The target is a type II toxin-antitoxin system HicA family toxin from bacteria.

Target sequence: MPWCESSPVARGKLRVLSGQEVCLILERHGFRRLRQRGSHIVMQGVSPAGKTTTVPVPNHKELRTGTLLSIIRQSGVPRSEFEERPRRVEYRGEVPLRR

Starting nanobody binder, numbered sequentially along the chain: QVQLVESGGGLVQAGGSLRLSCAASGLDISDYLLGWFRQAPGKEREFVAAINVVGNPEYADSVKGRFTISRDNSKNTQYLQMNSLKPEDTAVYYCAASRRFIGAKLSSWDYWGQGTQVTVSS

Predicted complex (target, then binder):
């Protein structure tokens, strides 16, 4: 069962991301750069229970979709963090806040 | 001003149950990793349970199978159901929240409640 569990809305389109941009997303969620080996940045996170997770991120200007999906699965960070964001519209009157 | 406010603590006999609540204001918990920690007198604060933004929980080994963490994003509240309580569960329980998905160190947690006492008598 390969999907990151993200159920609140219909799935959005994955962003076109570089390895550096993916690393920034992972860092926002508590991962740290452990080391760089050639073209890969090794990201490490430690769960609240102390379980270590490492995720290799290719340091390319554009990651293939399959590579990005693998990183999402390995990291456990919600897919929504890697999706194109729909425009947020603060509408006068009834204000639907989606997110 | 972010506030996390615990409730539901108290005195209970061993084998009993308590349900702790942690109501948040000033943040939307739906974007946060949520957790519970506890601290007994003279001991370091220790991890109890966490639940991530998608609802997947983790537990300390000492409470696995007895405690259940949950979140209700519509009420901006997290809960800790504590069953089969033992005297060694006696502690001040703190709820916490973090913007991060990963957060093993206490310093990774951005917001903390003031704590609620749980006392389990023999």
């Amino acid at each position: 069962m390969p999907w990151c569990e993200s159920s609140p809305v219909a799935r959005g389109k994955l962003r076109v991301l570089s390895g550096q941009e993916v690393c920034l997303i992972l860092e926002r969620h508590g991962f740290r750069r452990l080391r760089q080996r050639g073209s890969h940045i090794v990201m490490q996170g430690v769960s609240p229970a102390g379980k270590t997770t490492t995720v290799p991120v290719p340091n390319h200007k554009e990651l293939r979709t399959g590579t990005l999906l693998s990183i999402i699965r390995q990291s456990g960070v919600p897919r929504s963090e890697f999706e194109e964001r729909p425009r947020r519209v603060e509408y006068r009157g009834e204000v639907p806040l989606r997110r | 001003q972010v506030q996390l406010v615990e409730s539901g603590g108290g005195l209970v006999q061993a084998g009993g149950s308590l349900r702790l609540s942690c109501a948040a204001s000033g943040l939307d918990i739906s974007d946060y990793l949520l957790g519970w920690f506890r601290q007994a007198p003279g001991k370091e604060r220790e991890f109890v349970a966490a639940i991530n933004v998608v609802g997947n929980p983790e537990y300390a080994d000492s409470v696995k199978g007895r405690f259940t963490i949950s979140r209700d994003n519509s009420k901006n509240t997290q809960y800790l159901q504590m069953n089969s309580l033992k005297p060694e569960d006696t502690a001040v329980y703190y709820c916490a929240a973090s913007r991060r998905f990963i957060g093993a160190k206490l310093s990774s947690w951005d917001y903390w409640g003031q704590g609620t006492q749980v006392t389990v008598s023999s």

All structures and binding effects here are computed, not measured, and may be mistaken.

## Mutant 1: Gly103Phe

The baseline, the best design so far, is initially the starting nanobody. Its CDR3 residue Gly103 forms a backbone-to-backbone hydrogen bond with target Val46. Does Gly103Phe do anything to binding?

Result: Yes, it is predicted to weaken it. No reliable bound structure emerges, perhaps because a ring cannot fit where the backbones run so close.

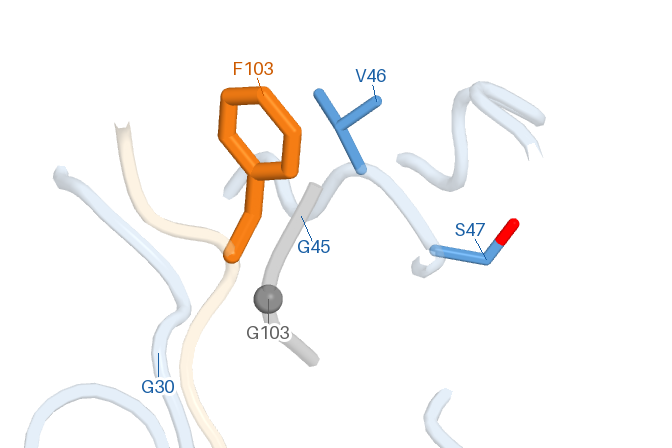
Gly103Phe overlaid on the baseline pose near target Val46 and Ser47, with the old side chain gray, the new one orange and target residues blue. In every panel, a dashed line is a polar contact in that particular model; a bond that most other predictions lack is treated as absent in the text.

## Mutant 2: Asp31Asn and Ile102Arg

Binder Asp31, in CDR1, has no lasting target contact. Ile102, in CDR3, hydrogen-bonds backbone to backbone with target His29 and rests against Gly30, Phe31 and Gly45 through Ser47. How does binding shift, if at all, with Asp31Asn and Ile102Arg?

Result: Predicted binding shifts downward, and the placement becomes uncertain. A charge may suit this largely nonpolar patch poorly, though the two mutations cannot be separated.

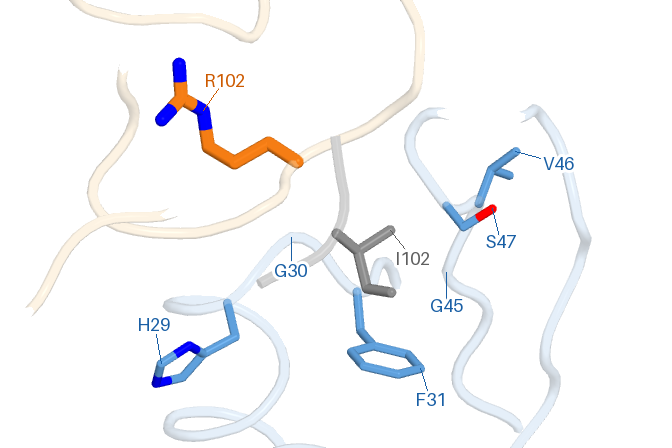
Ile102Arg overlaid on the baseline pose near target His29, Phe31 and Val46.

## Mutant 3: Ala50Ile

Binder Ala50, in CDR2, lies against target Pro48. Is Ala50Ile an improvement over the baseline?

Result: No, it is a predicted step backward, with no dependable pose. Isoleucine branches right beside the backbone and may crowd the proline.

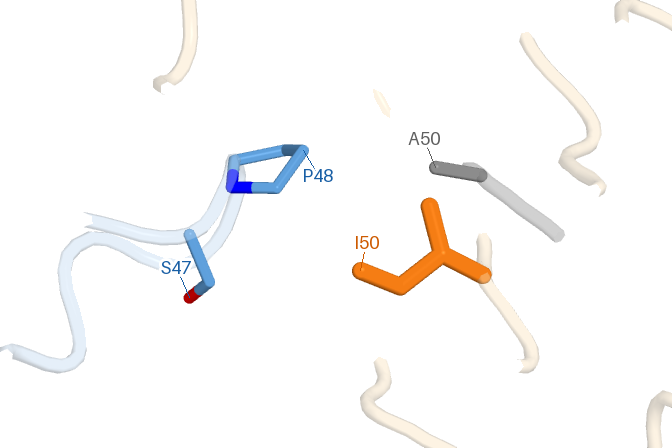
Ala50Ile beside target Ser47 and Pro48.

## Mutant 4: Gly103Trp

Binder Gly103 pairs with the backbone of target Val46. Does Gly103Trp hurt or help binding?

Result: It is predicted to hurt. The binder's position again becomes unclear, which, together with the phenylalanine result, suggests too little room for an aromatic ring.

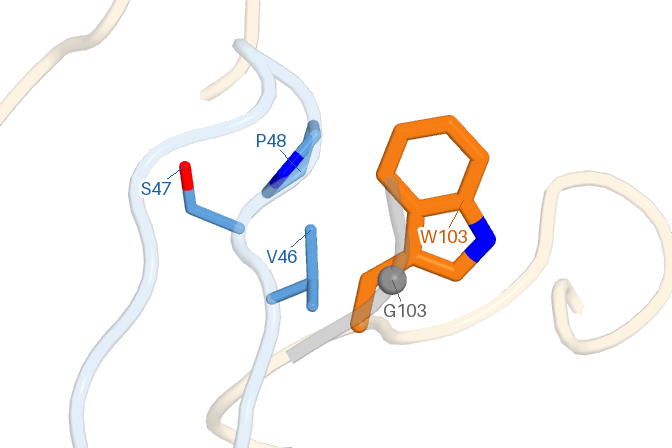
Gly103Trp beside target Val46, Ser47 and Pro48.

## Mutant 5: Arg100Asp

Binder Arg100, in CDR3, leans on His29 in a target helix. Is the Arg100Asp mutant a stronger binder?

Result: No, it is predicted to be weaker, and no convincing complex forms. Aspartate both shortens the side chain and reverses its charge, and either could matter.

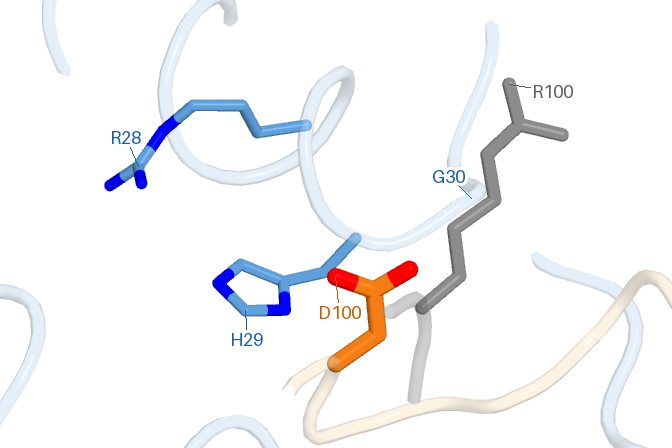
Arg100Asp beside target Arg28, His29 and Gly30.

## Mutant 6: Gly103Ala

Binder Gly103 meets target Val46 through a main-chain hydrogen bond. Does Gly103Ala change binding at all?

Result: Yes, it is predicted to strengthen it, and this mutant becomes the baseline. Ala103 gives up that bond and only grazes target Pro48, which binder Ala50 and Trp109 no longer contact. In exchange, binder Glu58 bonds to the backbone of target Ala49, while binder Phe101 adds a hydrogen bond to target His29 and reaches Val77. A methyl group may restrain the loop without crowding it.

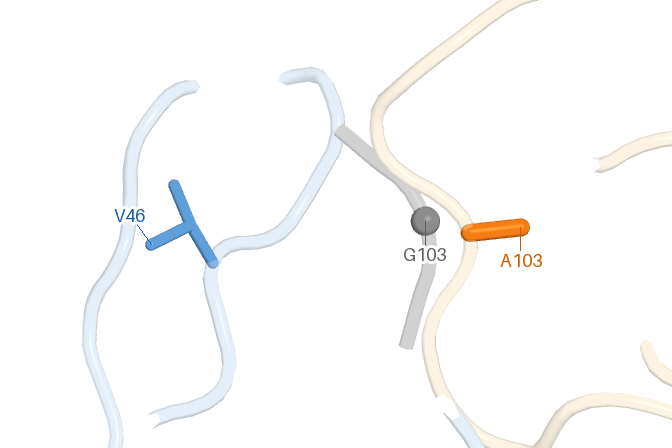
Gly103Ala beside target Val46.

## Mutant 7: Glu58Leu

Binder Glu58, in CDR2, hydrogen-bonds to target Ser47 and the backbone of Ala49, against which it also rests. Which way, if any, does Glu58Leu shift binding?

Result: Predicted binding shifts sharply downward, leaving no trustworthy pose. Leucine's side chain cannot form hydrogen bonds, so the glutamate's polar links probably anchor this part of the interface.

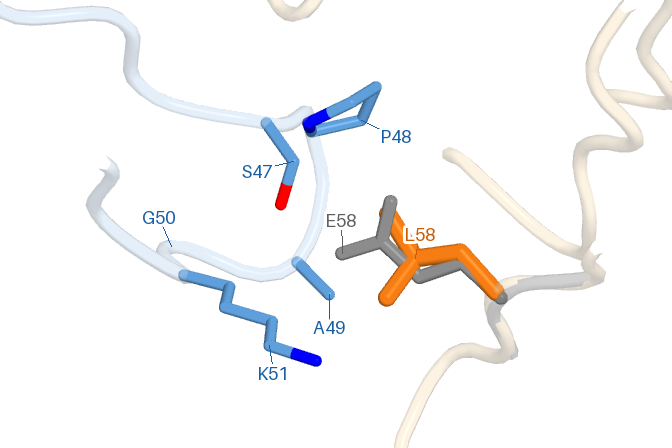
Glu58Leu overlaid on the baseline pose near target Ser47, Ala49 and Lys51.

## Mutant 8: Leu33Phe and Ala103Gly

Binder Leu33, in CDR1, makes no consistent contact in this baseline, and Ala103 brushes target Pro48. Do Leu33Phe and Ala103Gly together improve on the baseline?

Result: No, they are a predicted step backward. The binder repositions, with Phe33 meeting target Trp3 and Pro78 and Gly103 regaining its bond to target Val46. Binder Ala50 and Asn52 also engage target Trp3, but binder Phe101 leaves target Gly76 through Pro78. Undoing the helpful alanine may explain the loss, so the effect of Phe33 alone is unknown.

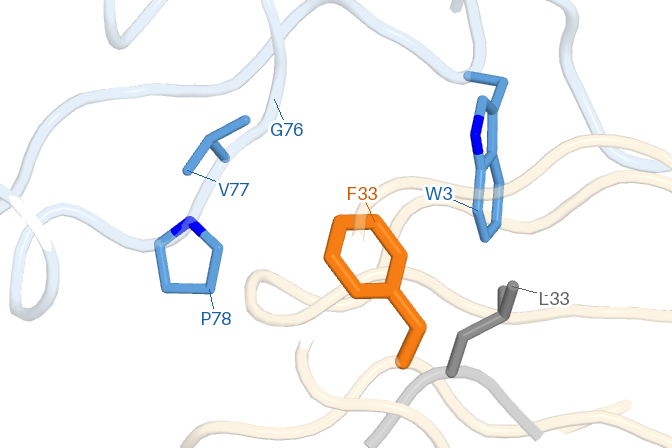
Leu33Phe beside target Trp3 and Pro78.

## Mutant 9: Tyr59Phe and Arg100Tyr

Binder Tyr59, in CDR2, skims target Ala49, while Arg100 lies against target His29. Do Tyr59Phe and Arg100Tyr hurt or help?

Result: The pair is predicted to hurt. Phe59 keeps the faint contact, and Tyr100 touches target Arg28 as well as His29, but binder Glu58 loses its bond to the backbone of target Ala49. The wider contact apparently fails to make up for that bond or for the missing arginine.

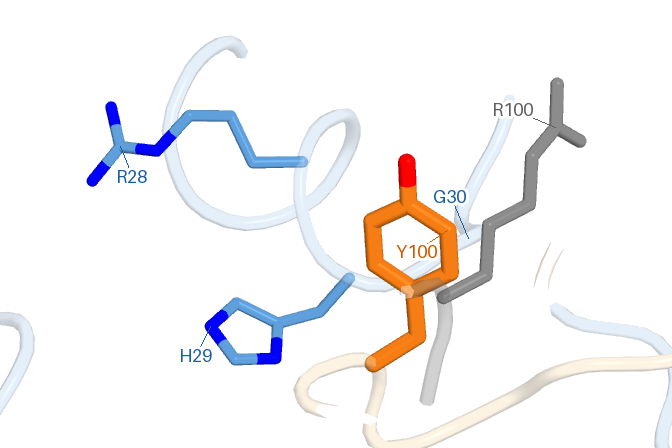
Arg100Tyr beside target Arg28 and His29.

## Mutant 10: Ile102Val

Binder Ile102 bonds to the backbone of target His29 and sits against Phe31, Gly45 and Val46. Does Ile102Val make a stronger binder?

Result: No, a weaker one is predicted. Val102 keeps the bond and picks up target Gly30 but no longer reaches Val46. Binder Arg99 gains a bond to target His29, while binder Glu58 loses its bond to target Ala49. The shorter side chain probably underfills the patch.

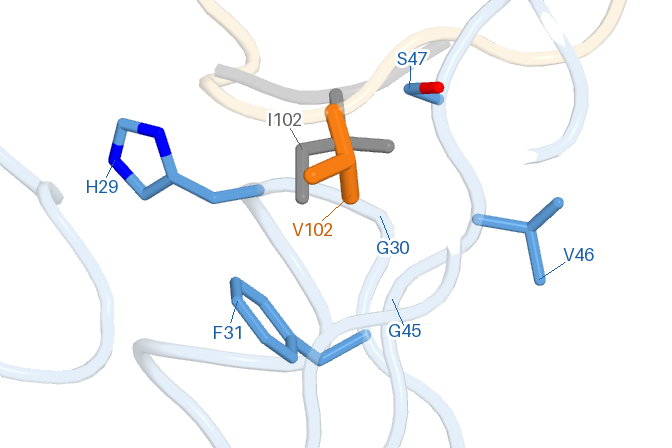
Ile102Val beside target Gly30, Phe31, Gly45 and Val46.

## Mutant 11: Arg100Thr

Binder Arg100 rests on target His29. Does Arg100Thr have any effect on binding?

Result: Yes, it is predicted to weaken it. Thr100 still touches target His29, and binder Trp109 returns to target Pro48, but binder Lys64 now sits near the like-charged target Lys51. Repulsion may contribute, although the losses with aspartate and tyrosine also suggest that arginine's length or charge is useful.

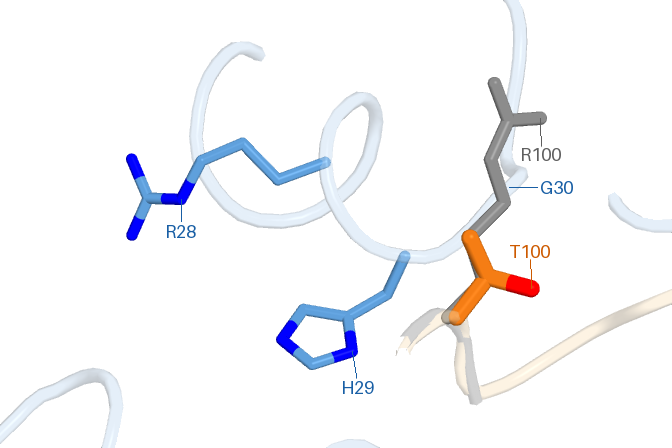
Arg100Thr beside target Arg28 and His29.

## Mutant 12: Tyr59Phe

Binder Tyr59 has only a glancing contact with target Ala49. How does binding shift, if at all, with Tyr59Phe alone?

Result: Predicted binding stays about level, and the baseline is kept. Phe59 makes the same light contact, though binder Val53 slips off target Pro78. The hydroxyl seems dispensable, which points to Arg100Tyr as the likely cause of mutant 9's decline.

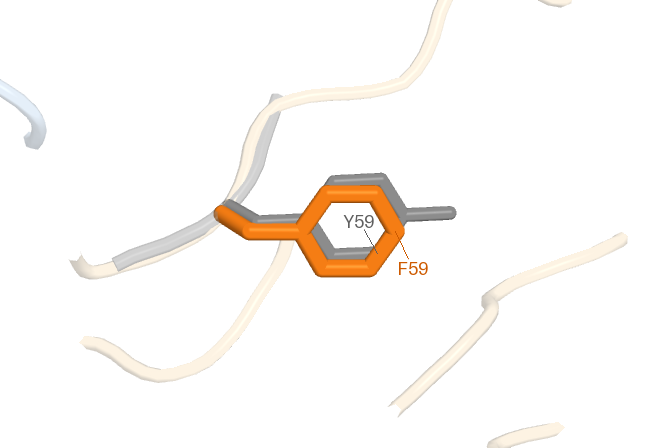
Tyr59Phe, with no target residue near enough to be drawn.

## Mutant 13: Tyr59Phe and Ala103Pro

Binder Tyr59 and Ala103 lightly touch target Ala49 and Pro48, respectively. Is the mutant with Tyr59Phe and Ala103Pro an improvement?

Result: No, it is predicted to be a step backward. Phe59 behaves as before, while the pose moves and binder Pro103 and Trp109 settle against target Pro48. Since Tyr59Phe alone is neutral, proline is the likely cause, perhaps by forcing an awkward loop shape.

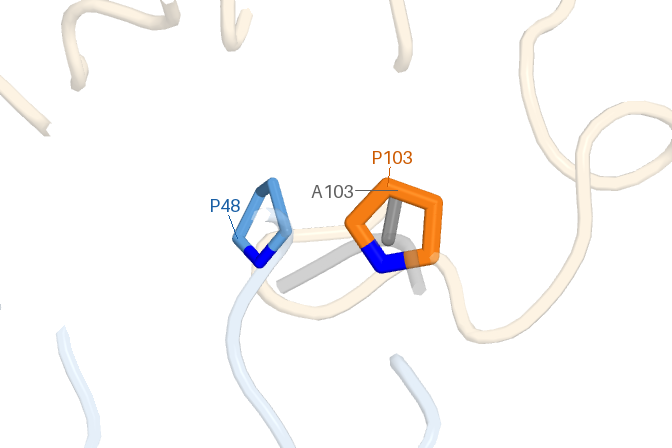
Ala103Pro beside target Pro48, with the baseline binder overlaid on the new pose.

## Mutant 14: Phe101Leu

Binder Phe101, in CDR3, hydrogen-bonds through its backbone to target His29 and contacts both that residue and the Gly76 to Pro78 loop. Does Phe101Leu hurt or help?

Result: It hurts predicted binding. Leu101 still touches target Val77 and Pro78 but loses Gly76 and all its links to His29. Binder Val53 also leaves target Pro78. Losing the His29 hydrogen bonds may matter more than losing the ring itself.

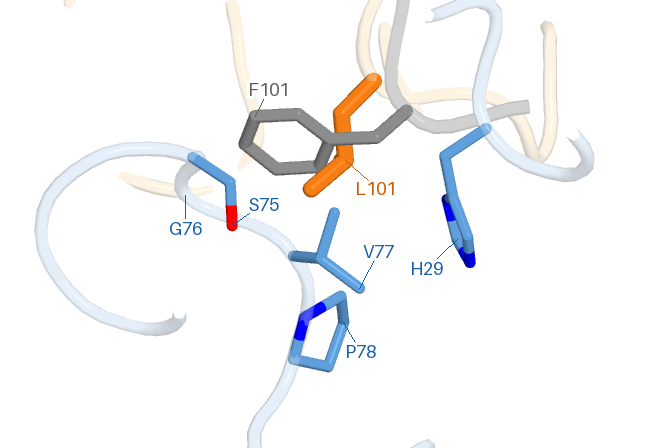
Phe101Leu beside target His29, Gly76, Val77 and Pro78.

## Mutant 15: Ile102Asn

Binder Ile102 pairs with the backbone of target His29 and covers Phe31, Gly45 and Val46. Is the Ile102Asn mutant a stronger binder?

Result: No, it is expected to be weaker. Asn102 touches the same patch plus target Gly30, but its side chain now makes the bond to the His29 backbone. Binder Phe101 loses a bond to target His29, and binder Glu58 loses its bond to target Ala49. A polar amide probably suits this greasy surface poorly.

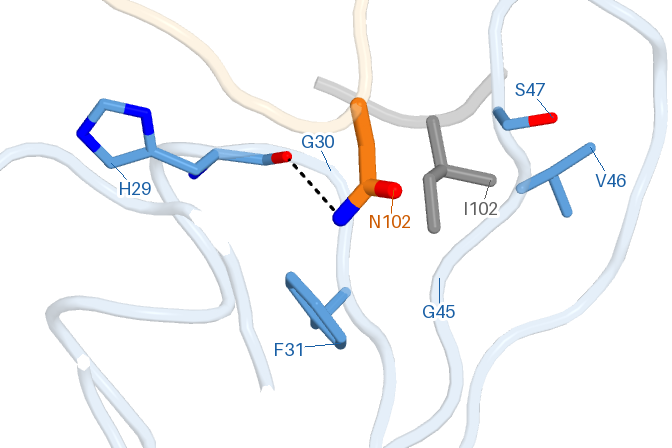
Ile102Asn beside target His29, Phe31 and Val46.

## Mutant 16: Val54Gly and Ile102Met

Binder Val54, in CDR2, has no persistent target contact. Ile102 bonds to target His29 and lies on Phe31, Gly45 and Val46. Do Val54Gly and Ile102Met do anything to binding?

Result: Yes, they are predicted to strengthen it, and both enter the baseline. Gly54 stays clear of the target. Met102 keeps isoleucine's contacts and adds target Gly30 and Ser47, while binder Leu33, Ala50 and Trp109 close around target Pro48. Flexible, nonpolar methionine may fit the patch better, but neither mutation is tested alone, so the credit belongs to the pair.

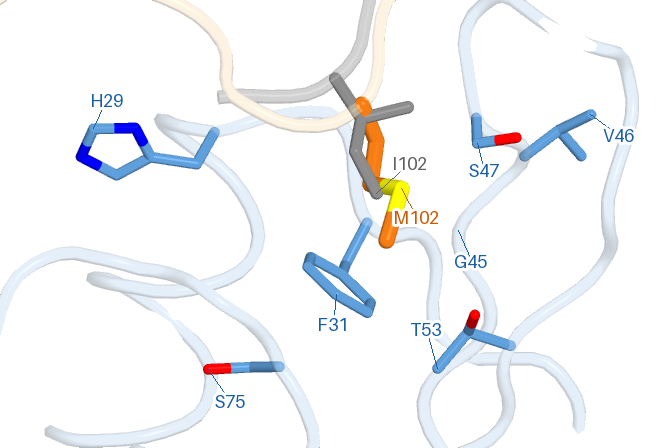
Ile102Met beside target Phe31, Val46, Ser47 and Thr53.

## Mutant 17: Phe101Ala

In this baseline, binder Phe101 pairs backbone to backbone with target His29 and contacts His29 and Gly76. How, if at all, does Phe101Ala shift binding?

Result: Predicted binding shifts strongly upward, making this the baseline. Ala101 keeps its links to target His29, adds another hydrogen bond to it and trades Gly76 for Val77. The binder resettles, and its Asp31 now touches target Pro78 and hydrogen-bonds to Ser80, although binder Glu58 loses its bond to target Ala49. Alanine may let the loop sit closer while preserving the His29 bonds that leucine loses on an earlier baseline.

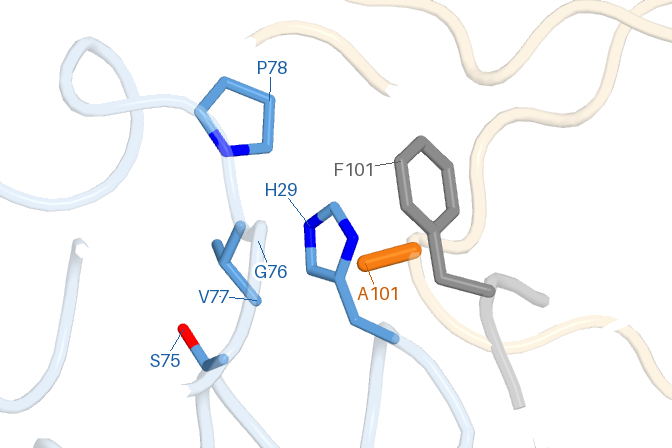
Phe101Ala beside target His29, Gly76 and Val77.

## Mutant 18: Ala50Leu

Binder Ala50 sits against target Pro48. Does Ala50Leu improve on the baseline?

Result: No, it is predicted to be on par, so alanine stays. Leu50 touches target Pro48, but binder Leu33 loses that contact. Binder Met102 leaves target Val46, and binder Glu58 swaps its contact with target Ala49 for Lys51. Leucine may be tolerated where isoleucine is not because it branches farther from the backbone, though the baselines also differ.

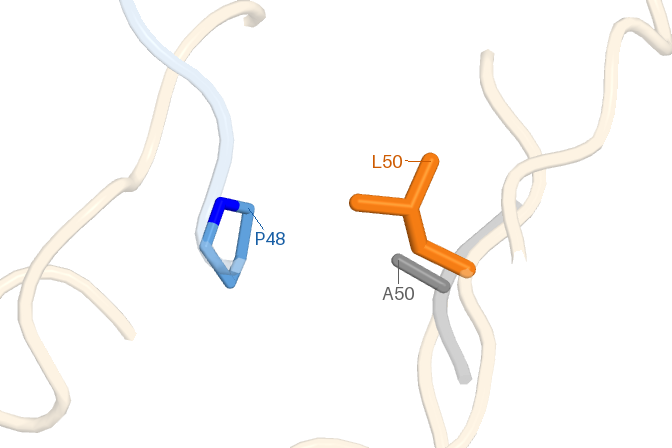
Ala50Leu beside target Pro48.

## Mutant 19: Ala104Leu

Binder Ala104, in CDR3, rests against target Val46. Does Ala104Leu hurt or help?

Result: Neither, by prediction, and the baseline stands. Leu104 contacts the same valine and gains no partner, so its extra bulk may point mostly toward solvent.

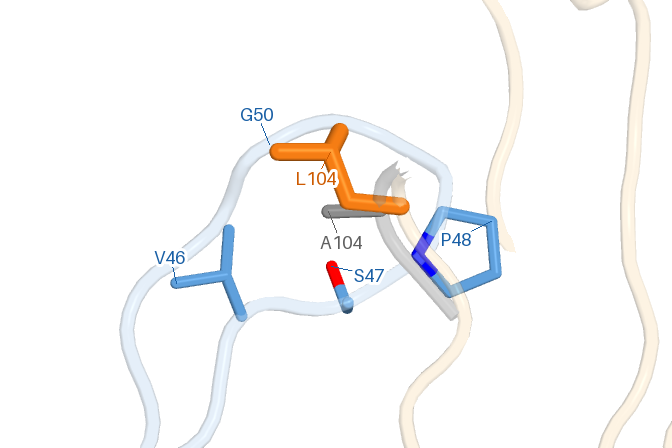
Ala104Leu beside target Val46, Ser47 and Pro48.

## What this target wants

The best design overall is mutant 17, which carries Val54Gly, Phe101Ala, Ile102Met and Gly103Ala. It has a confidently modelled interface and is predicted to bind far better than the starting nanobody.

Final sequence: QVQLVESGGGLVQAGGSLRLSCAASGLDISDYLLGWFRQAPGKEREFVAAINVGGNPEYADSVKGRFTISRDNSKNTQYLQMNSLKPEDTAVYYCAASRRAMAAKLSSWDYWGQGTQVTVSS

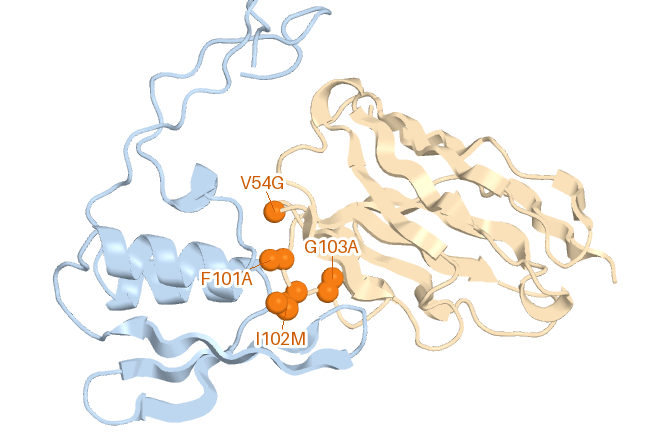
The final complex, with the target pale blue, the binder pale orange and the side chains that differ from the start as orange spheres.

The predictions favor a CDR3 whose backbone, at positions 99, 101 and 102, hydrogen-bonds to target His29. They prefer arginine at binder position 100 and small alanines at 101 and 103. At 102 they favor a long nonpolar side chain spanning target Gly30, Phe31, Gly45 through Ser47, and Thr53. Methionine does best there, though only tested alongside Gly54.

They also favor keeping binder Glu58, whose hydrogen bond to target Ser47 persists in the final design. Binder Leu33, Ala50, Trp109 and framework Phe47 give target Pro48 a nonpolar surround. Binder Val53 and Asp31 meet target Pro78, with Asp31 also bonding to Ser80.

The predictions argue most strongly against replacing Glu58 with leucine. They also disfavor aromatic rings and probably proline at 103, shorter or polar side chains at 102, leucine at 101, replacing Arg100, and isoleucine at 50. Leucine at 50 or 104 and phenylalanine at 59 are tolerated but bring no predicted gain.